Substitutions in a nanobody directed at scallop phospholipid-metabolizing enzyme A-C1

An aspartate at the end of a largely nonpolar stretch of helix marked the site examined on the target, phospholipid-metabolizing enzyme A-C1 from Pectinidae. The binder was a 114-residue nanobody. All structures were computed, as was every judgement of whether a change strengthened, weakened or preserved binding; nothing was measured.

Target sequence: MKGFFRKIKGSLECFSASSTDLSKSLSCVESIRSQRARIERSLRKRKRGDMIKMIRKGFLHYAIYIGRDKIVDLVADNGGEVSSRNLYETVGDSECAIDNYLDEQRSPYSKRRVVQRALLSIADQHIYSLGTYNCEHFATWCRYGYKCCHQPCEVAAMFGAISESSLSSS

Starting nanobody: DVQLQESGGGLVQAGGSLRLSCAASGSISSFLAVGWWRQAPGKEREFVARIYKSGNIKLADSVKGRFTISIDSAENTLALQMNRLKPEDTAVYYCFAISNYLYWGQGTQVTVSS

Predicted structure:
């Protein structure tokens, strides 16, 4: 099944039917290709089960890479939801890196188990407490079985629904 | 790669029943999880039900008591029995399966008329 169950609007700025809009669409396609090349350079060594860090405005977003240019992450939408998304669309314009920052302190699960923990979280509709459980907690739980967040949890968990004032305490 | 095919969708009056089936190209009982999501026009997708390989079942609160999920090992199918259907159950229903990847079916339309 192509297309996921939600409308994907992150790349809509490139779609048009007019000749003027076609020229903009071609420019957008070249910009997207440059963005993908940058992402590939940053994530070239990625493997299934890696934590992918994305530097957003005012917080860090974490996801689990599951292969085939797909990730699984927890987002604040609809009170907290775990879903599988395209890697490049999710990273967008953000700087990104592979960031398995607990590997030296904790033994990660096998690649297979990390990916299965991430994917099985999609199969369950959990009520996530976004005040105490965010995208970084989800990613570290998948990889290590241990929830950790080394950024201000309030910022990461509630960024989509919270004003800029919540970001000032980071 | 896993192929999933839904069947059994259609038009039914409120209060009626439908049974959806999902056939898999491999053994349905071998997946870590199988289940159903749905999406109504203009709405976000919604979890419906899943069954783990262990037999553990979860249903969304909105369908609990009305829907039953099961695996038919003899037919190698996942089923969703939907009873006491309401107009708000109108959606495209998607079968999913989890192993090393997440696989989706093509979807089957369920329309509940008032």
């Amino acid at each position: 099944m192509k297309g996921f169950f939600r409308k994907i609007k992150g790349s809509l700025e490139c779609f048009s039917a007019s000749s003027t809009d076609l020229s903009k669409s071609l420019s957008c396609v070249e910009s997207i290709r440059s963005q993908r090349a940058r992402i590939e350079r940053s994530l070239r060594k990625r493997k299934r089960g890696d934590m992918i860090k994305m530097i957003r405005k005012g917080f860090l977003h974490y996801a689990i890479y599951i292969g085939r240019d797909k990730i699984v992450d927890l987002v604040a939408d609809n009170g907290g939801e775990v879903s599988s998304r395209n890697l490049y669309e999710t990273v967008g314009d953000s700087e990104c890196a592979i960031d398995n920052y607990l590997d030296e302190q904790r033994s990660p699960y096998s690649k297979r188990r990390v990916v299965q923990r991430a994917l099985l979280s999609i199969a369950d509709q959990h009520i996530y407490s976004l005040g105490t459980y965010n995208c970084e907690h989800f990613a570290t739980w998948c990889r290590y079985g241990y929830k950790c967040c080394h950024q201000p949890c309030e910022v990461a968990a509630m960024f989509g629904a919270i004003s800029e004032s919540s970001l000032s305490s980071s | 790669d896993v192929q999933l095919q839904e069947s059994g969708g259609g038009l039914v009056q409120a209060g009626g029943s439908l049974r959806l089936s999902c056939a898999a190209s491999g053994s349905i009982s071998s997946f870590l999880a199988v289940g159903w999501w749905r999406q109504a026009p203009g709405k976000e997708r919604e979890f419906v039900a899943r069954i783990y390989k262990s037999g553990n079942i979860k249903l969304a609160d909105s369908v609990k008591g009305r829907f039953t999920i099961s695996i038919d090992s003899a037919e190698n199918t996942l089923a969703l029995q939907m009873n006491r259907l309401k107009p708000e159950d109108t959606a495209v229903y998607y079968c999913f399966a989890i192993s090393n990847y997440l696989y989706w079916g093509q979807g089957t339309q369920v329309t509940v008329s008032s």

Residues were numbered sequentially along each chain, not by an antibody scheme. In the starting model, that aspartate, target Asp124, was held by Arg50 and Tyr52 of the binder's CDR2 loop. CDR3 lay against target Leu119, Leu120, Ile122 and Ala123 and reached across to Arg48 and Arg68. Each round altered the best design so far, termed the current lead.

In round 1, the predicted affinity of the Leu102Asp variant came out far ahead of that of the starting design. The CDR3 leucine had rested against target Ile122. Aspartate kept that contact, added Leu119 and formed a hydrogen bond to Ser84, while binder Tyr101 gained packing against target Ile66 and Gly67. This spot appeared to suit a short hydrogen-bond acceptor better than a purely nonpolar side chain. The substitution was carried forward.

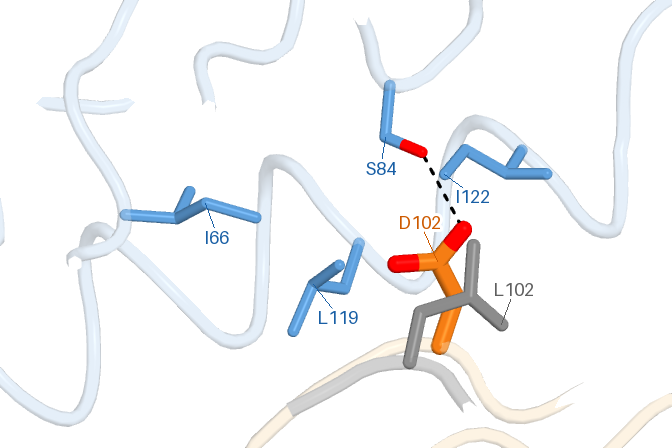
Leu102Asp with target Ile66, Ser84, Leu119 and Ile122, showing the old side chain in gray, the new one in orange and target residues in blue. Throughout, dashed lines are the polar contacts of just the one model drawn; the description keeps to bonds found in a majority of the models.

Round 2 flagged Tyr101Glu as probably binding more loosely than the current lead. The CDR3 tyrosine had hydrogen-bonded to target Arg48 and covered Ile66, Gly67 and Arg68, whereas glutamate engaged only Arg68, through packing and a salt bridge. The charge pair apparently could not replace the broad surface of the ring, and tyrosine was retained.

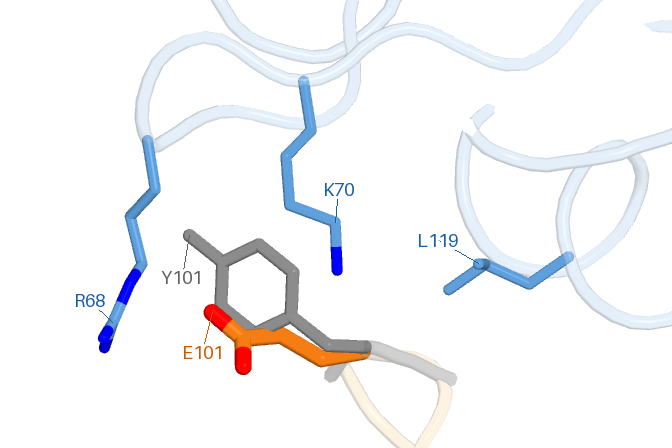
Tyr101Glu with target Arg68, Lys70 and Leu119, the old binder laid onto the new pose.

With Asn100Asp, in round 3, the nanobody likely ranked above the current lead as a binder. Both residues made a backbone hydrogen bond from CDR3 to target Arg48, so no new contact explained the gain. A negative charge near that arginine may have added attraction with almost no change in shape. Asp100 was kept.

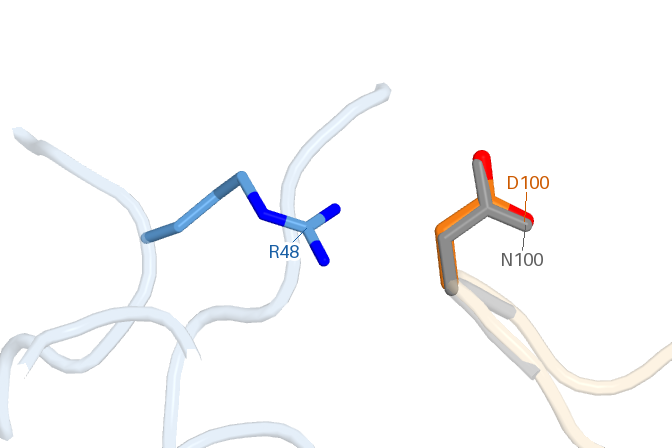
Asn100Asp with target Arg48.

Tyr52Phe/Phe96Leu, in round 4, merited attention because it was predicted to improve binding. In CDR2, position 52 gave up its hydrogen bond to target Asp124, and the ring now lay against Ala123 and Asp124 as well as Leu120. In CDR3, the smaller Leu96 still met target Ala123. Elsewhere, binder Arg45 lost a salt bridge to target Glu81, and binder Ile98 and Trp104 lost contact with target Leu120 and Ile122, respectively. Broader ring packing may have outweighed these losses, but neither substitution was tested alone. Both were carried forward.

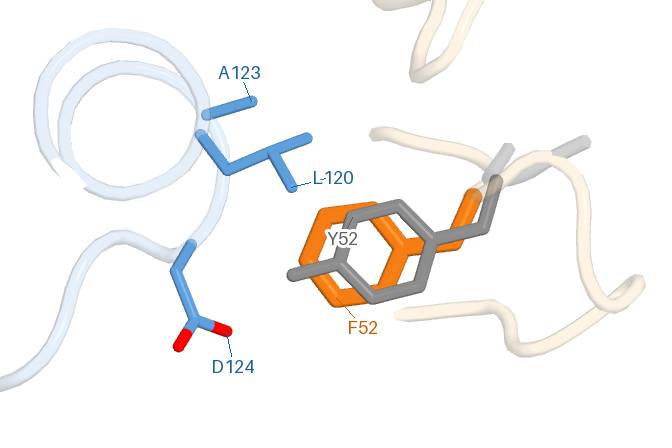
Tyr52Phe with target Leu120, Ala123 and Asp124.

On introduction of Phe52Tyr/Tyr101Arg in round 5, affinity was expected to fall sharply. The variant could not be placed reliably on the target, so its contacts were unknown. Tyr52 had been accommodated earlier, which cast suspicion on Arg101, a positive charge close to target Arg48, Arg68 and Lys70, although the paired change could not establish the cause. Neither substitution was kept.

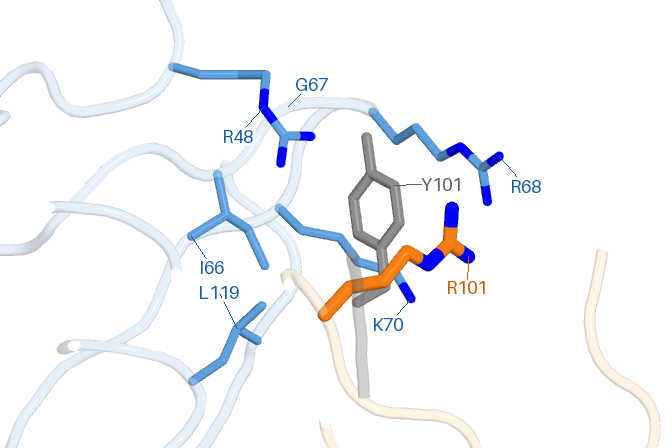
Tyr101Arg with target Arg48, Ile66, Gly67, Arg68, Lys70 and Leu119, the variant laid onto the earlier design's pose.

In round 6, the computed affinity of the Ser99Asp variant fell behind that of the current lead. Either residue at this CDR3 position only grazed target Leu119, so the contacts did not explain the loss. Added negative charge was evidently not favored everywhere in the loop, and serine stayed.

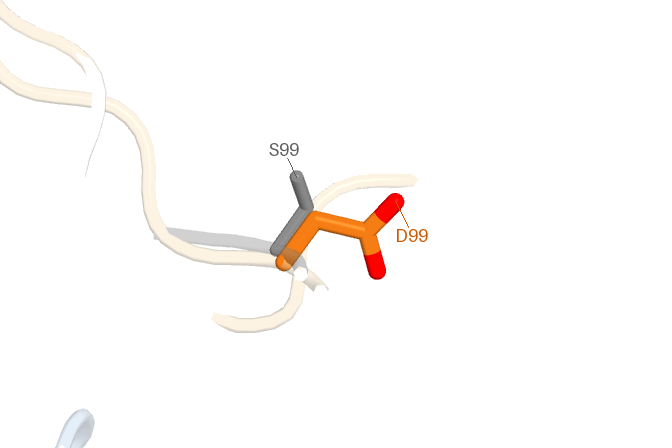
Ser99Asp, with no target residue close enough to be drawn.

Round 7 marked Asn56Asp as probably tighter than the current lead. This CDR2 position had no persistent target contact before or after, but the interface shifted elsewhere. Binder Trp37 reached target Ile122, and binder Arg50 gained a hydrogen bond to the backbone of Asp124. Binder Tyr101 picked up target Lys70 while losing its Arg48 hydrogen bond and Gly67 contact, and binder Asp102 left target Ile122. The benefit was presumably indirect. Asp56 was adopted.

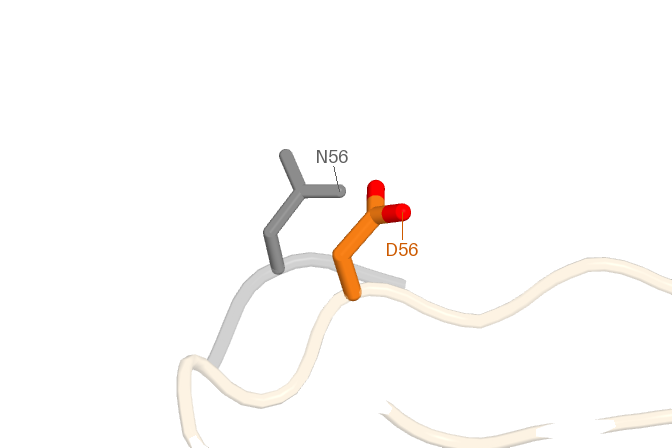
Asn56Asp, with no target residue near enough to be shown.

With Leu32Ile, in round 8, the binder likely ranked below the current lead. The CDR1 leucine had leaned on target Gln116, and isoleucine touched both Gln116 and Leu120. The wider contact did not account for the decline, though branching nearer the backbone may have suited the loop less well. Leucine was retained.

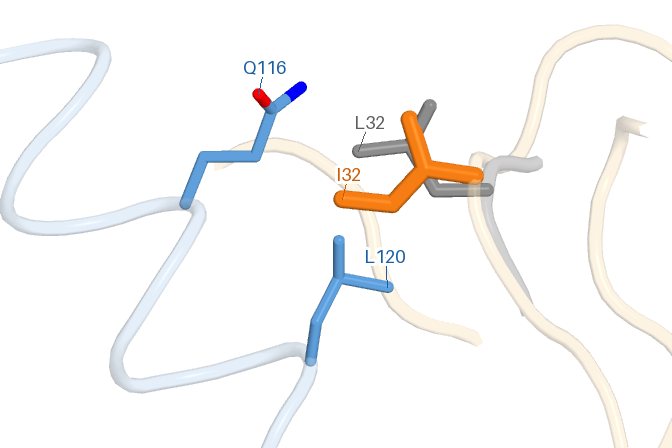
Leu32Ile with target Gln116 and Leu120.

Arg50Gly, in round 9, was notable because it severely impaired modelled binding. The CDR2 arginine had formed a salt bridge with target Asp124, packed against Ala123 and hydrogen-bonded to the backbone of both. Glycine has no side chain to do this work, and no dependable binding arrangement emerged. Arg50 thus appeared to be an anchor and was kept.

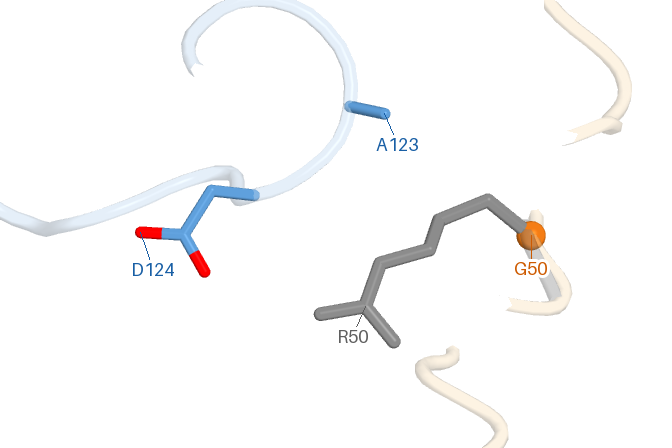
Arg50Gly with target Ala123 and Asp124, the variant laid onto the earlier design's pose.

After Tyr103Asn in round 10, affinity was predicted to stay about level. The CDR3 tyrosine had merely brushed target Arg68, and asparagine made no lasting contact. Binder Asp100 gained a salt bridge to target Arg112, while binder Tyr101 exchanged packing against target Ile66 and Lys70 for Arg48. These shifts may have offset one another, and the current lead was unchanged.

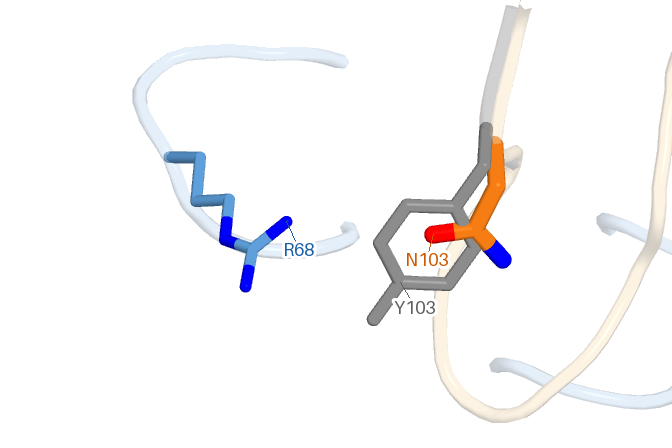
Tyr103Asn with target Arg68.

In round 11, the predicted affinity of the Asp100Leu variant came out far behind that of the current lead. Aspartate had made a backbone hydrogen bond to target Arg48, and the leucine variant gave no trustworthy complex. Together with round 3, this suggested that the surroundings of target Arg48 and Arg112 favored an acid, accepted an amide and disfavored a nonpolar group. Aspartate stayed.

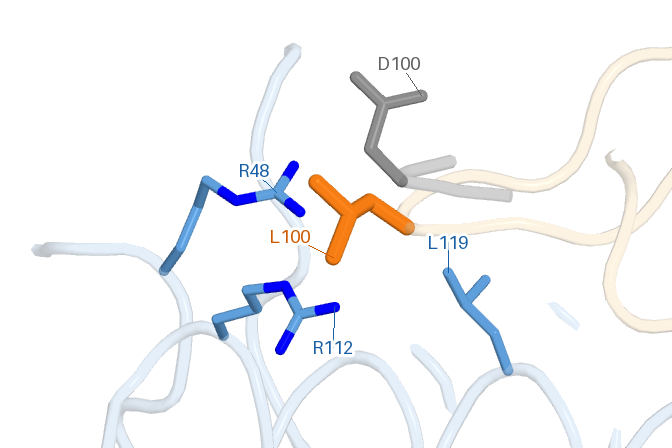
Asp100Leu with target Arg48, Arg112 and Leu119, the variant laid onto the earlier design's pose.

Round 12 identified Ile98Thr as probably much looser than the current lead. In that lead, the CDR3 isoleucine lay against target Leu119 and, once again, Leu120. With threonine, the binder's placement became uncertain. A smaller side chain bearing a hydroxyl was plausibly a poor partner for two leucines, and the substitution was dropped.

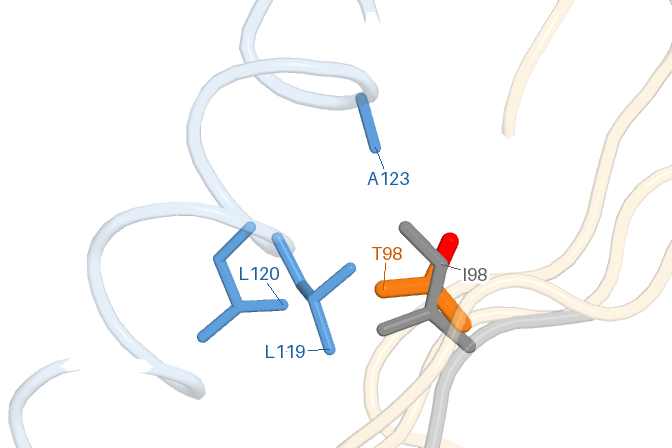
Ile98Thr with target Leu119, Leu120 and Ala123, the variant laid onto the earlier design's pose.

With Asp102Gln, in round 13, the binder likely ranked far below the current lead. By this stage the aspartate formed a salt bridge with target Lys70, besides its Ser84 hydrogen bond and Leu119 contact. Glutamine bonded to the Ser84 backbone and packed against Ser84 and Ile122, but lacked the charge pair. Binder Trp37 also lost target Ile122, and binder Arg50 lost its hydrogen bonds to the target backbone. Since leucine had also fared much worse here, a short, charged side chain seemed to matter more than polarity alone. Asp102 was retained.

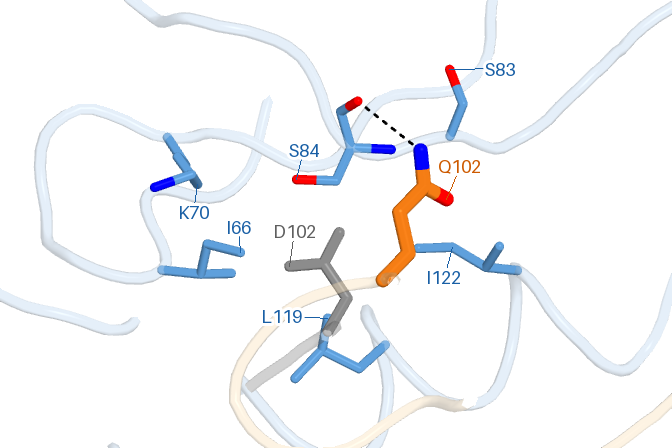
Asp102Gln with target Ile66, Lys70, Ser83, Ser84, Leu119 and Ile122.

Ser99Ile, in round 14, was informative because it left predicted binding essentially unmoved. Serine's faint contact with target Leu119 gave way to no consistent contact at all. The tolerance of a bulkier residue suggested that the earlier aspartate had been penalized for its charge rather than its size. Ile99 was not adopted.

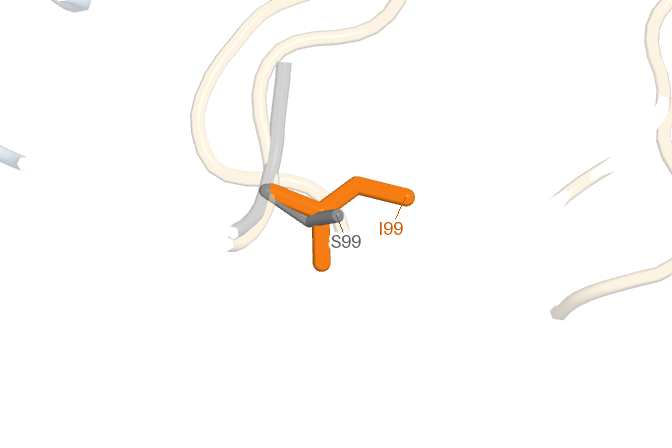
Ser99Ile, with no target residue close enough to be drawn.

On introduction of Leu32Phe in round 15, affinity was expected to remain about the same. Leucine's packing against target Gln116 was replaced by glancing contacts with Gln116 and Leu120. The position seemed to have room for a ring without benefiting from it, and leucine remained.

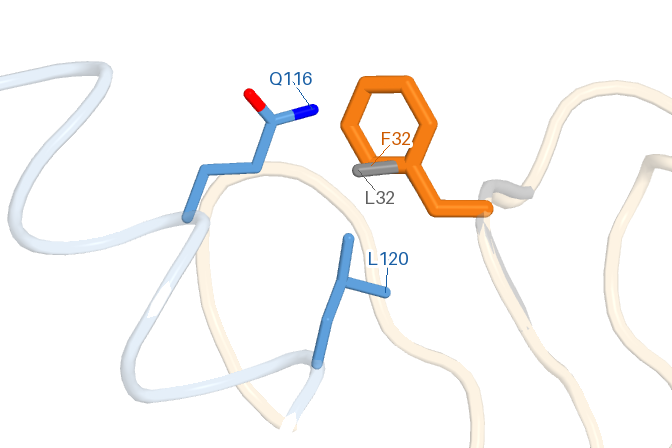
Leu32Phe with target Gln116 and Leu120, the old binder laid onto the new pose.

The best design overall was that of round 7, carrying Tyr52Phe/Asn56Asp/Phe96Leu/Asn100Asp/Leu102Asp. It was predicted to bind far better than the starting nanobody, and its interface was modelled with confidence.

Final nanobody: DVQLQESGGGLVQAGGSLRLSCAASGSISSFLAVGWWRQAPGKEREFVARIFKSGDIKLADSVKGRFTISIDSAENTLALQMNRLKPEDTAVYYCLAISDYDYWGQGTQVTVSS

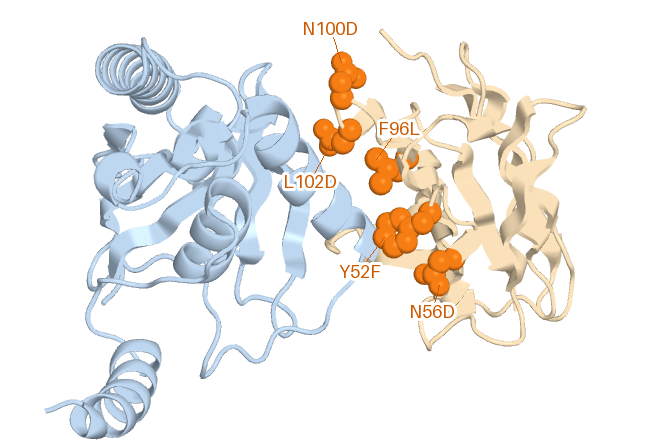
The final complex, with the target in pale blue, the binder in pale orange and side chains that differ from the start as orange spheres.

Overall, the predictions favored a binder that covered the target's nonpolar helix and matched the charges on either side. Along the helix, this meant arginine at binder position 50 for target Asp124 and a hydrophobic residue at 98 for Leu119 and Leu120, with Phe52 and Leu96 favored as a pair. On the basic side, it meant aspartate at 102 for target Lys70 and Ser84, aspartate at 100 near Arg48, and tyrosine at 101 across Ile66, Arg68 and Lys70. Binder Asp56 helped without a steady contact of its own, while binder Asp1, Trp37, Phe47 and Lys58 made contacts whose importance was not tested. Positions 32, 99 and 103 tolerated some change but yielded no gain. The predictions argued against removing the side chain at 50, making 98 polar or 100 nonpolar, neutralizing 102, exchanging the ring at 101 for a charge, or placing aspartate at 99 or isoleucine at 32.